Nanobody swaps against a Rheinheimera DUF167 family protein

The target was a DUF167 family protein from Rheinheimera.

Target sequence: MLKPLPGGGFELRLYIQPGASRDQLVGLHDGAIKIAIKAPPVDGKANAYLQQLLADWFGVRKNQLQLVRGELNRQKTWHVAPPCQVPPEFSPYLEAL

Starting nanobody, numbered sequentially along the chain: QVQLVETGGGLVQAGGSLRLSCVASGGTVSTLRMGWFRQAPGKERDFVAGIFGGDGSTYYQDSVKGRFTISRDNAKNTVYLQMNSLKPEDTAVYYCKAIKVTRGVHPIFEKVWGRGTLVTVSS

All structures and changes in binding described here came from computation, not experiment.

Round 1. The swap p.Ile108Ala, in the nanobody's CDR3 loop, was predicted to weaken binding. Ile108 had rested against target Arg22 and Gln24, where a loop runs into a strand. Alanine touched only Gln24, its lone methyl group probably being too short to cover both. The starting design remained the reference.

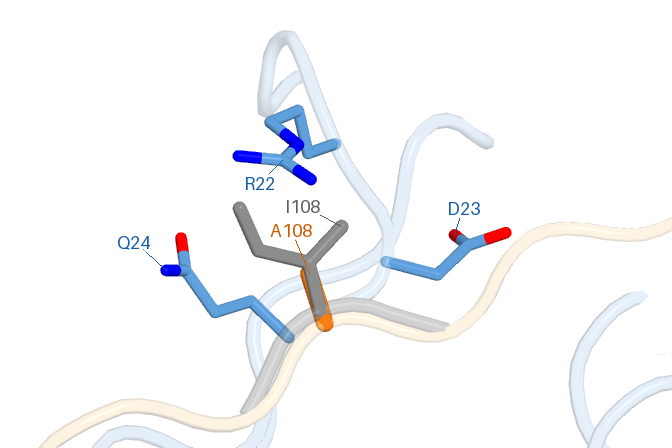
The p.Ile108Ala swap beside target Arg22, Asp23 and Gln24, with the old side chain gray, the new one orange and target residues blue. Throughout, dashed lines are the polar contacts of just the one model drawn; the text goes by what most predictions agree on, which may be fewer bonds.

Round 2. With p.Phe109Arg in CDR3, the nanobody was predicted to bind far worse. Phe109 had made a backbone-to-backbone hydrogen bond with target Asp23 and lain against that residue and the helical Leu53, Asp56 and Trp57. The variant could not be placed reliably on the target and was dropped. Burying a charge against leucine and tryptophan was a plausible cost, despite the nearby aspartates.

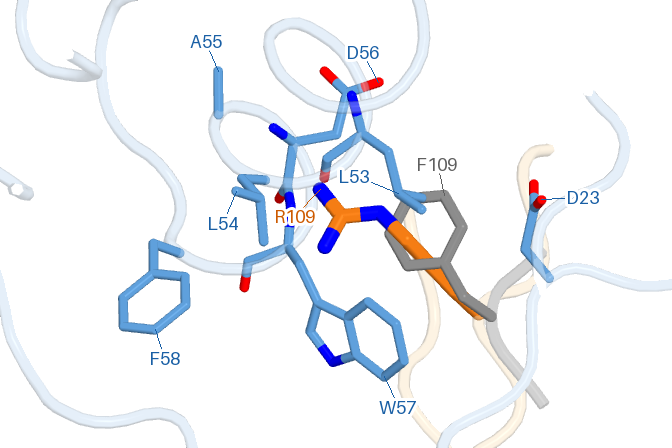
The p.Phe109Arg variant laid onto the reference pose, near target Asp23, Leu53, Asp56 and Trp57.

Round 3. Together, p.Asp55Glu in CDR2 and p.Ile99Leu and p.Pro107Gly in CDR3 were predicted to weaken binding greatly. In the reference, Asp55 hydrogen-bonded to target Gln85, Ile99 leaned on target Asp56, and Pro107 touched target Leu25 and Glu89 while pairing its backbone with that of Leu25. No dependable binding geometry emerged. Glycine may have loosened the loop, but the three effects could not be separated, and none of the swaps was kept.

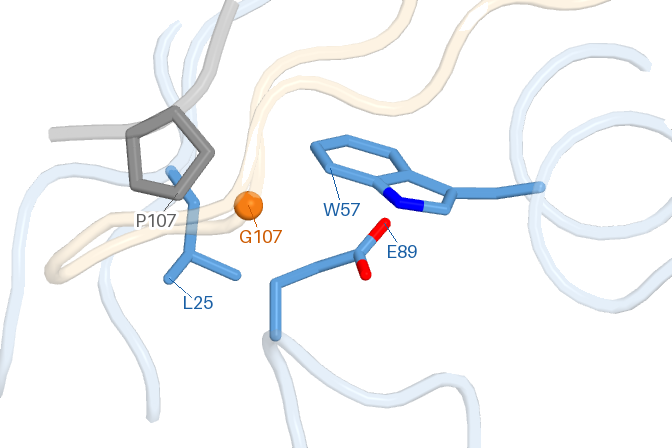
The p.Pro107Gly swap laid onto the reference pose, with target Leu25, Trp57 and Glu89.

Round 4. On its own, p.Pro107Asn was predicted to bind worse and was set aside. Asparagine preserved the backbone hydrogen bond to target Leu25 but gave up proline's side-chain contacts with Leu25 and Glu89. The neighbouring binder residue His106 also lost its hold on target Gln24. New contacts, from binder Gln61 to target Arg61 and binder Arg103 to target Glu89, did not compensate. Proline's ring seemed both to supply packing and to position the loop.

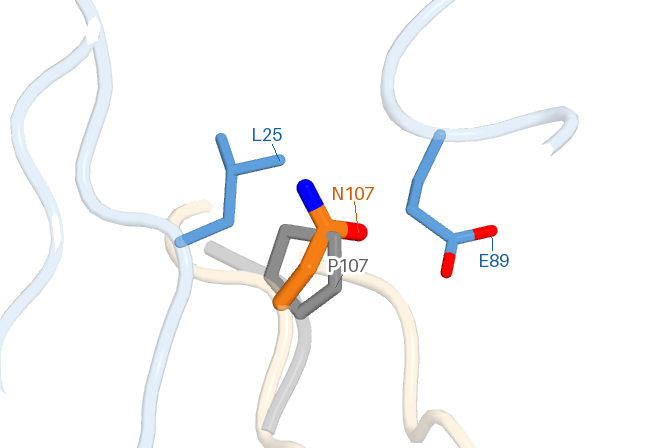
Close-up of p.Pro107Asn with target Leu25 and Glu89.

Round 5. The swap p.Ile108Leu was predicted to weaken binding sharply, and the reference stood. Where isoleucine had fitted against target Arg22 and Gln24, leucine left the complex without a trustworthy arrangement. The two residues are isomers, so shape may have mattered: isoleucine branches next to the backbone and favors an extended chain. The contacts did not explain why leucine fared worse than alanine.

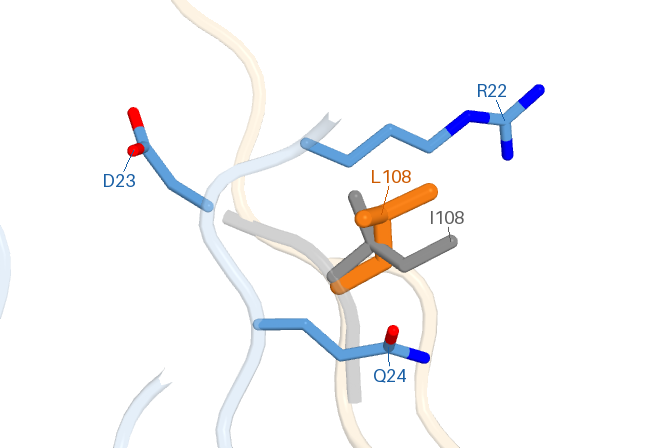
The p.Ile108Leu swap next to target Arg22, Asp23 and Gln24.

Round 6. The p.Phe109Leu variant was predicted to bind better and became the reference. Leucine retained the backbone bond to target Asp23 and the packing on Leu53, Asp56 and Trp57, though it no longer pressed against Asp23. Elsewhere, binder Tyr59 met target Pro83. Set beside round 2, this suggested that the site suited a nonpolar side chain, and that a smaller one sat more comfortably than an aromatic ring.

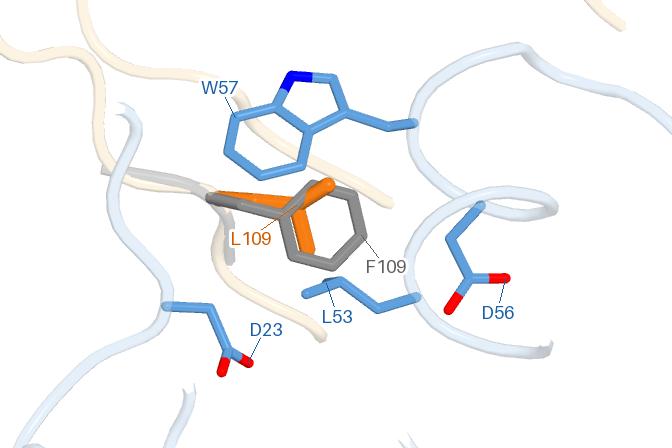
Close-up of p.Phe109Leu among target Asp23, Leu53, Asp56 and Trp57.

Round 7. In CDR1, p.Arg33Ser was predicted to weaken binding severely and was discarded. Arg33 had linked two parts of the target, through a hydrogen bond to the backbone of Trp57 and a salt bridge with Glu89. With serine, the model found no convincing placement. A short, neutral side chain presumably could neither span that distance nor complement the acid.

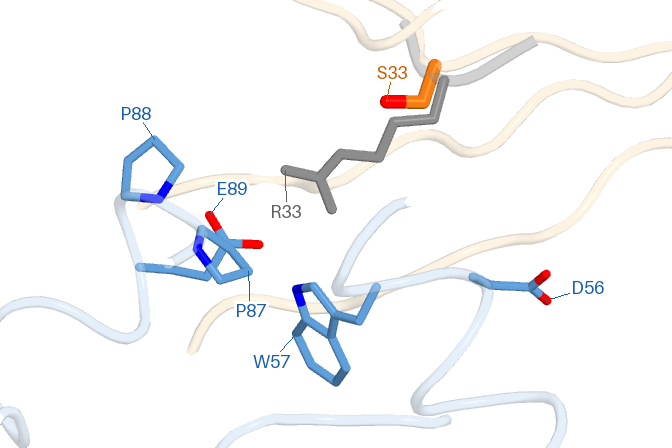
The p.Arg33Ser swap facing target Asp56, Trp57, Pro87, Pro88 and Glu89.

Round 8. Carrying p.Pro107Leu, the nanobody was predicted to bind much worse. Proline's backbone pairing with target Leu25 and its packing on Leu25 and Glu89 gave way to an uncertain pose. Since leucine is also nonpolar, the result pointed to proline's ring shape and backbone restraint as the useful properties. Pro107 stayed.

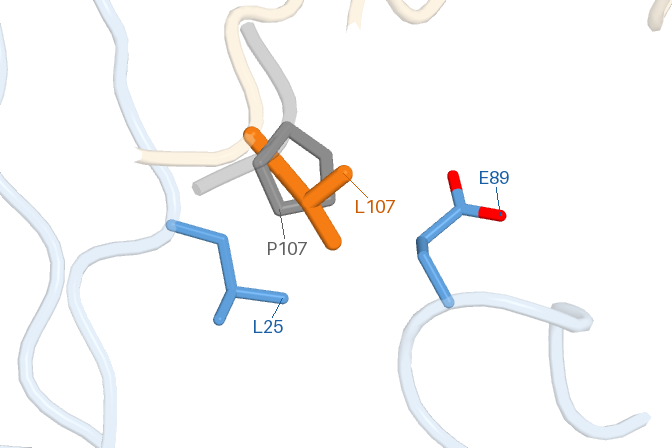
Close-up of p.Pro107Leu with target Leu25 and Glu89.

Round 9. The swap p.Ile108Asn was predicted to weaken binding and was not retained. Asparagine still touched target Arg22 and Gln24 and added a hydrogen bond to Gln24, while binder Asp62 gained a salt bridge with target Arg61. The contacts alone therefore did not account for the loss. An amide must shed water to bind, which may have cancelled the benefit, and like alanine and leucine it lacks isoleucine's branch beside the backbone.

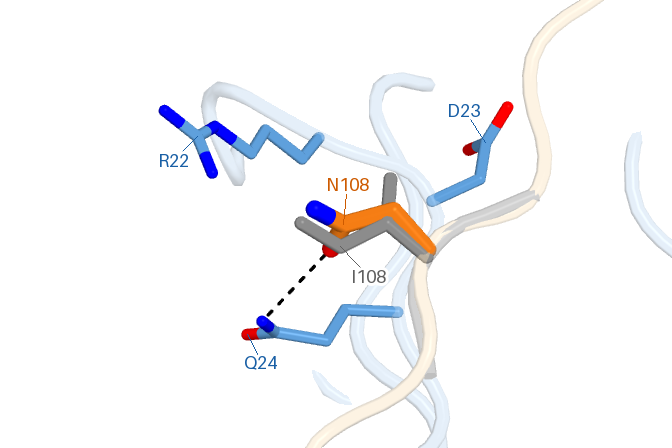
The p.Ile108Asn swap alongside target Arg22, Asp23 and Gln24.

Round 10. In CDR3, p.Val101Leu was predicted to bind far worse, leaving the reference unchanged. Valine had lain against target Glu89, whereas leucine touched Trp57 instead. Binder Tyr59 lost target Pro83, and the salt bridge from binder Asp62 to target Arg61 appeared again. The longer side chain may have fitted poorly between Trp57 and Glu89, although these modest changes did not explain the size of the drop.

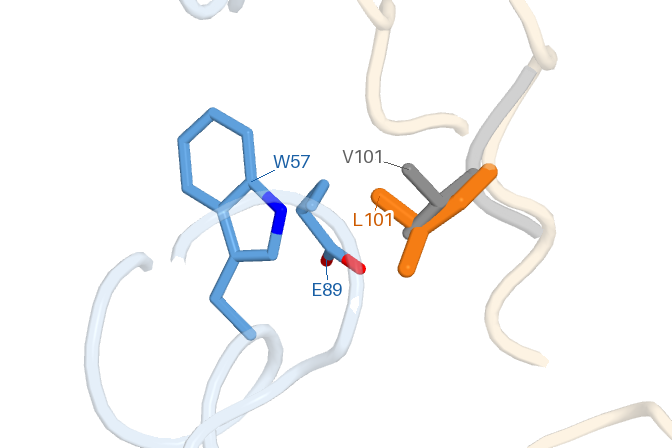
Close-up of p.Val101Leu with target Trp57 and Glu89.

Round 11. The swap p.Ile99Arg was predicted to weaken binding markedly and was rejected. Ile99 had packed on target Asp56, but the arginine variant had no well-defined pose. Although arginine can pair with aspartate, binder Lys97 and Lys111 already did so. A third long, positive side chain may have crowded the site.

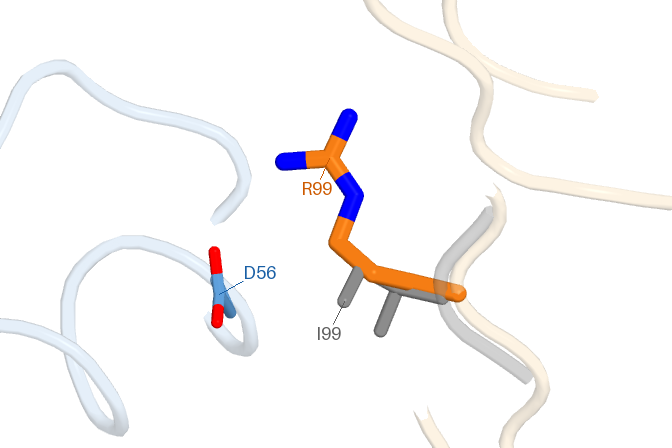
The p.Ile99Arg swap beside target Asp56.

Round 12. Three CDR3 swaps, p.Lys97Asp, p.Ile108Thr and p.Leu109Asp, were jointly predicted to weaken binding greatly. The original residues had supplied, respectively, a salt bridge to target Asp56, packing on target Arg22 and Gln24, and packing on target Leu53, Asp56 and Trp57. The variant could not be positioned with confidence and was abandoned. Two new acids near Asp56 probably brought repulsion, but no single swap could be blamed.

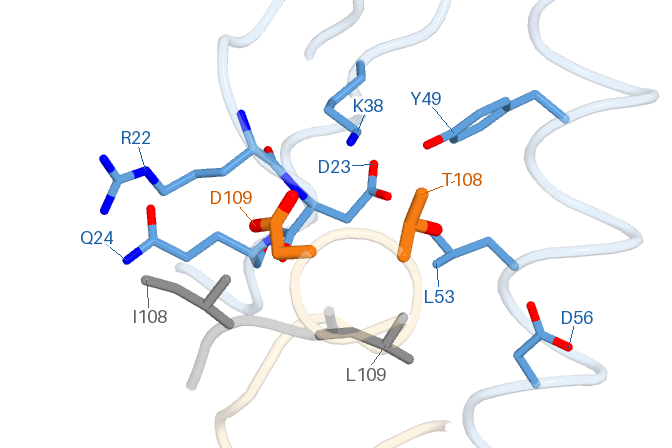
The p.Leu109Asp and p.Ile108Thr swaps laid onto the reference pose, near target Arg22, Asp23, Gln24, Leu53 and Asp56.

Round 13. A variant combining p.Phe52Gln in CDR2 with p.Pro107Arg and p.Lys111Met in CDR3 was predicted to bind worse. The nanobody shifted on the target, and position 52 moved from target Gly59 to Pro88. Arg107 kept its contacts with target Leu25 and hydrogen-bonded to Tyr93, but left Glu89. Met111 packed on target Leu53, Asp56 and Trp57 in place of lysine's salt bridge to Asp56. Binder Lys97 lost its own bridge to that aspartate, while binder Arg45 gained one. The rearrangement obscured each swap's share, and none was carried forward.

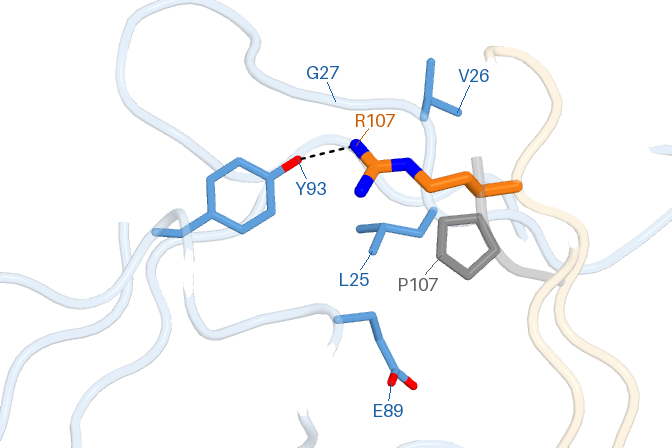
Close-up of p.Pro107Arg with target Leu25, Val26, Gly27, Glu89 and Tyr93.

Round 14. The combination of p.Arg33Gly, p.Phe52Tyr and p.Pro107Leu was predicted to weaken binding heavily and was dropped. It altered the residues that had engaged target Trp57 and Glu89, Gly59, and Leu25, and no credible pose resulted. Leucine at 107 had been highly damaging alone, as had shortening Arg33, so little could be learned about tyrosine at 52.

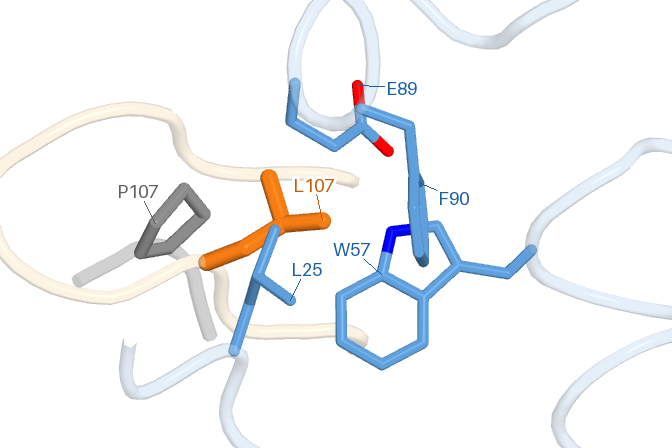
The p.Pro107Leu swap laid onto the reference pose, with target Leu25, Trp57, Glu89 and Phe90.

Round 15. The swap p.Lys111Arg was predicted to strengthen binding, and this variant became the reference. Lysine had formed a salt bridge with target Asp56 alone, whereas arginine bridged both Asp23 and Asp56. Its broad guanidinium group appeared well suited to joining the acidic loop and helix. The bridge from binder Asp62 to target Arg61 also formed, though it had accompanied weaker variants too.

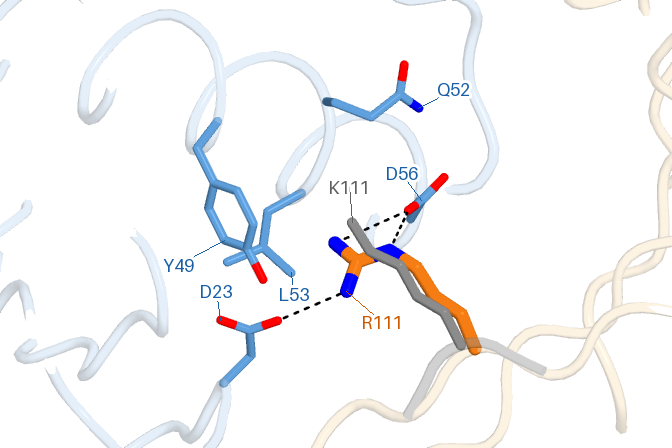
The p.Lys111Arg swap among target Asp23, Tyr49, Gln52, Leu53 and Asp56.

Round 16. With p.Phe52Asn, p.Val101Thr and p.Arg103Ser together, the nanobody was predicted to bind far better, and all three were kept. In this reference Phe52 had lain against target Phe58, Gly59 and Gln85; asparagine touched only Gly59 but hydrogen-bonded to its backbone. Threonine, similar in shape to valine, kept the contact with target Glu89, added a hydrogen bond to it and reached Trp57. Position 103, in CDR3, made no consistent target contact before or after. The new hydrogen bonds offered a plausible explanation, but no swap was tested separately.

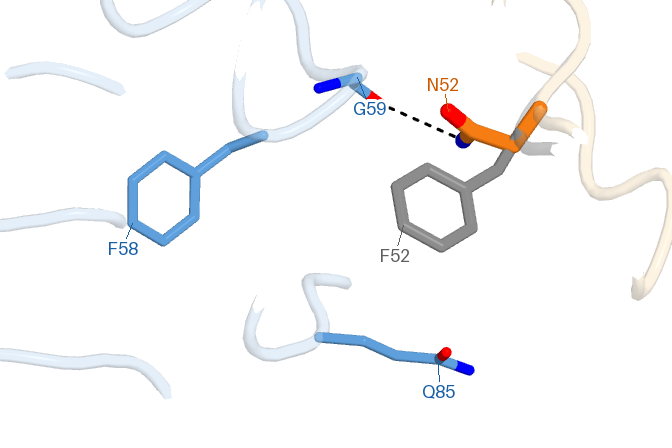
Close-up of p.Phe52Asn with target Phe58, Gly59 and Gln85.

The round 16 design was the best overall. It carried p.Phe52Asn, p.Val101Thr, p.Arg103Ser, p.Phe109Leu and p.Lys111Arg, had a confidently modelled interface, and was predicted to bind far better than the starting nanobody.

Final sequence: QVQLVETGGGLVQAGGSLRLSCVASGGTVSTLRMGWFRQAPGKERDFVAGINGGDGSTYYQDSVKGRFTISRDNAKNTVYLQMNSLKPEDTAVYYCKAIKTTSGVHPILERVWGRGTLVTVSS

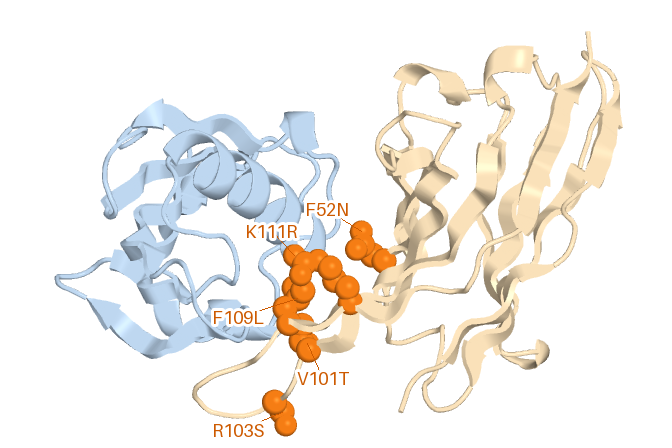
The whole final complex, with the target pale blue, the binder pale orange and side chains that differ from the start as orange spheres.

For this target, the predictions favored a CDR3 whose backbone paired with target Asp23 to Leu25, with proline at binder position 107 and isoleucine at 108. At 109 they favored leucine, a moderately sized nonpolar residue, against target Leu53 and Trp57. Around this core, positive binder side chains met target acids: Arg33 reached Glu89 and the Trp57 backbone, Lys97 paired with Asp56, and Arg111 spanned Asp23 and Asp56 while also hydrogen-bonding to Tyr49 in the final model. Small polar residues at binder positions 52 and 101, bonding to target Gly59 and Glu89, were favored as a set with Ser103.

The predictions argued against charge at 109, arginine in place of Ile99, leucine at 101, shortening Arg33, and every tested replacement of Pro107 or Ile108. Even swaps between similar nonpolar residues could be costly, so the shape of a side chain appeared to matter as much as its chemical class.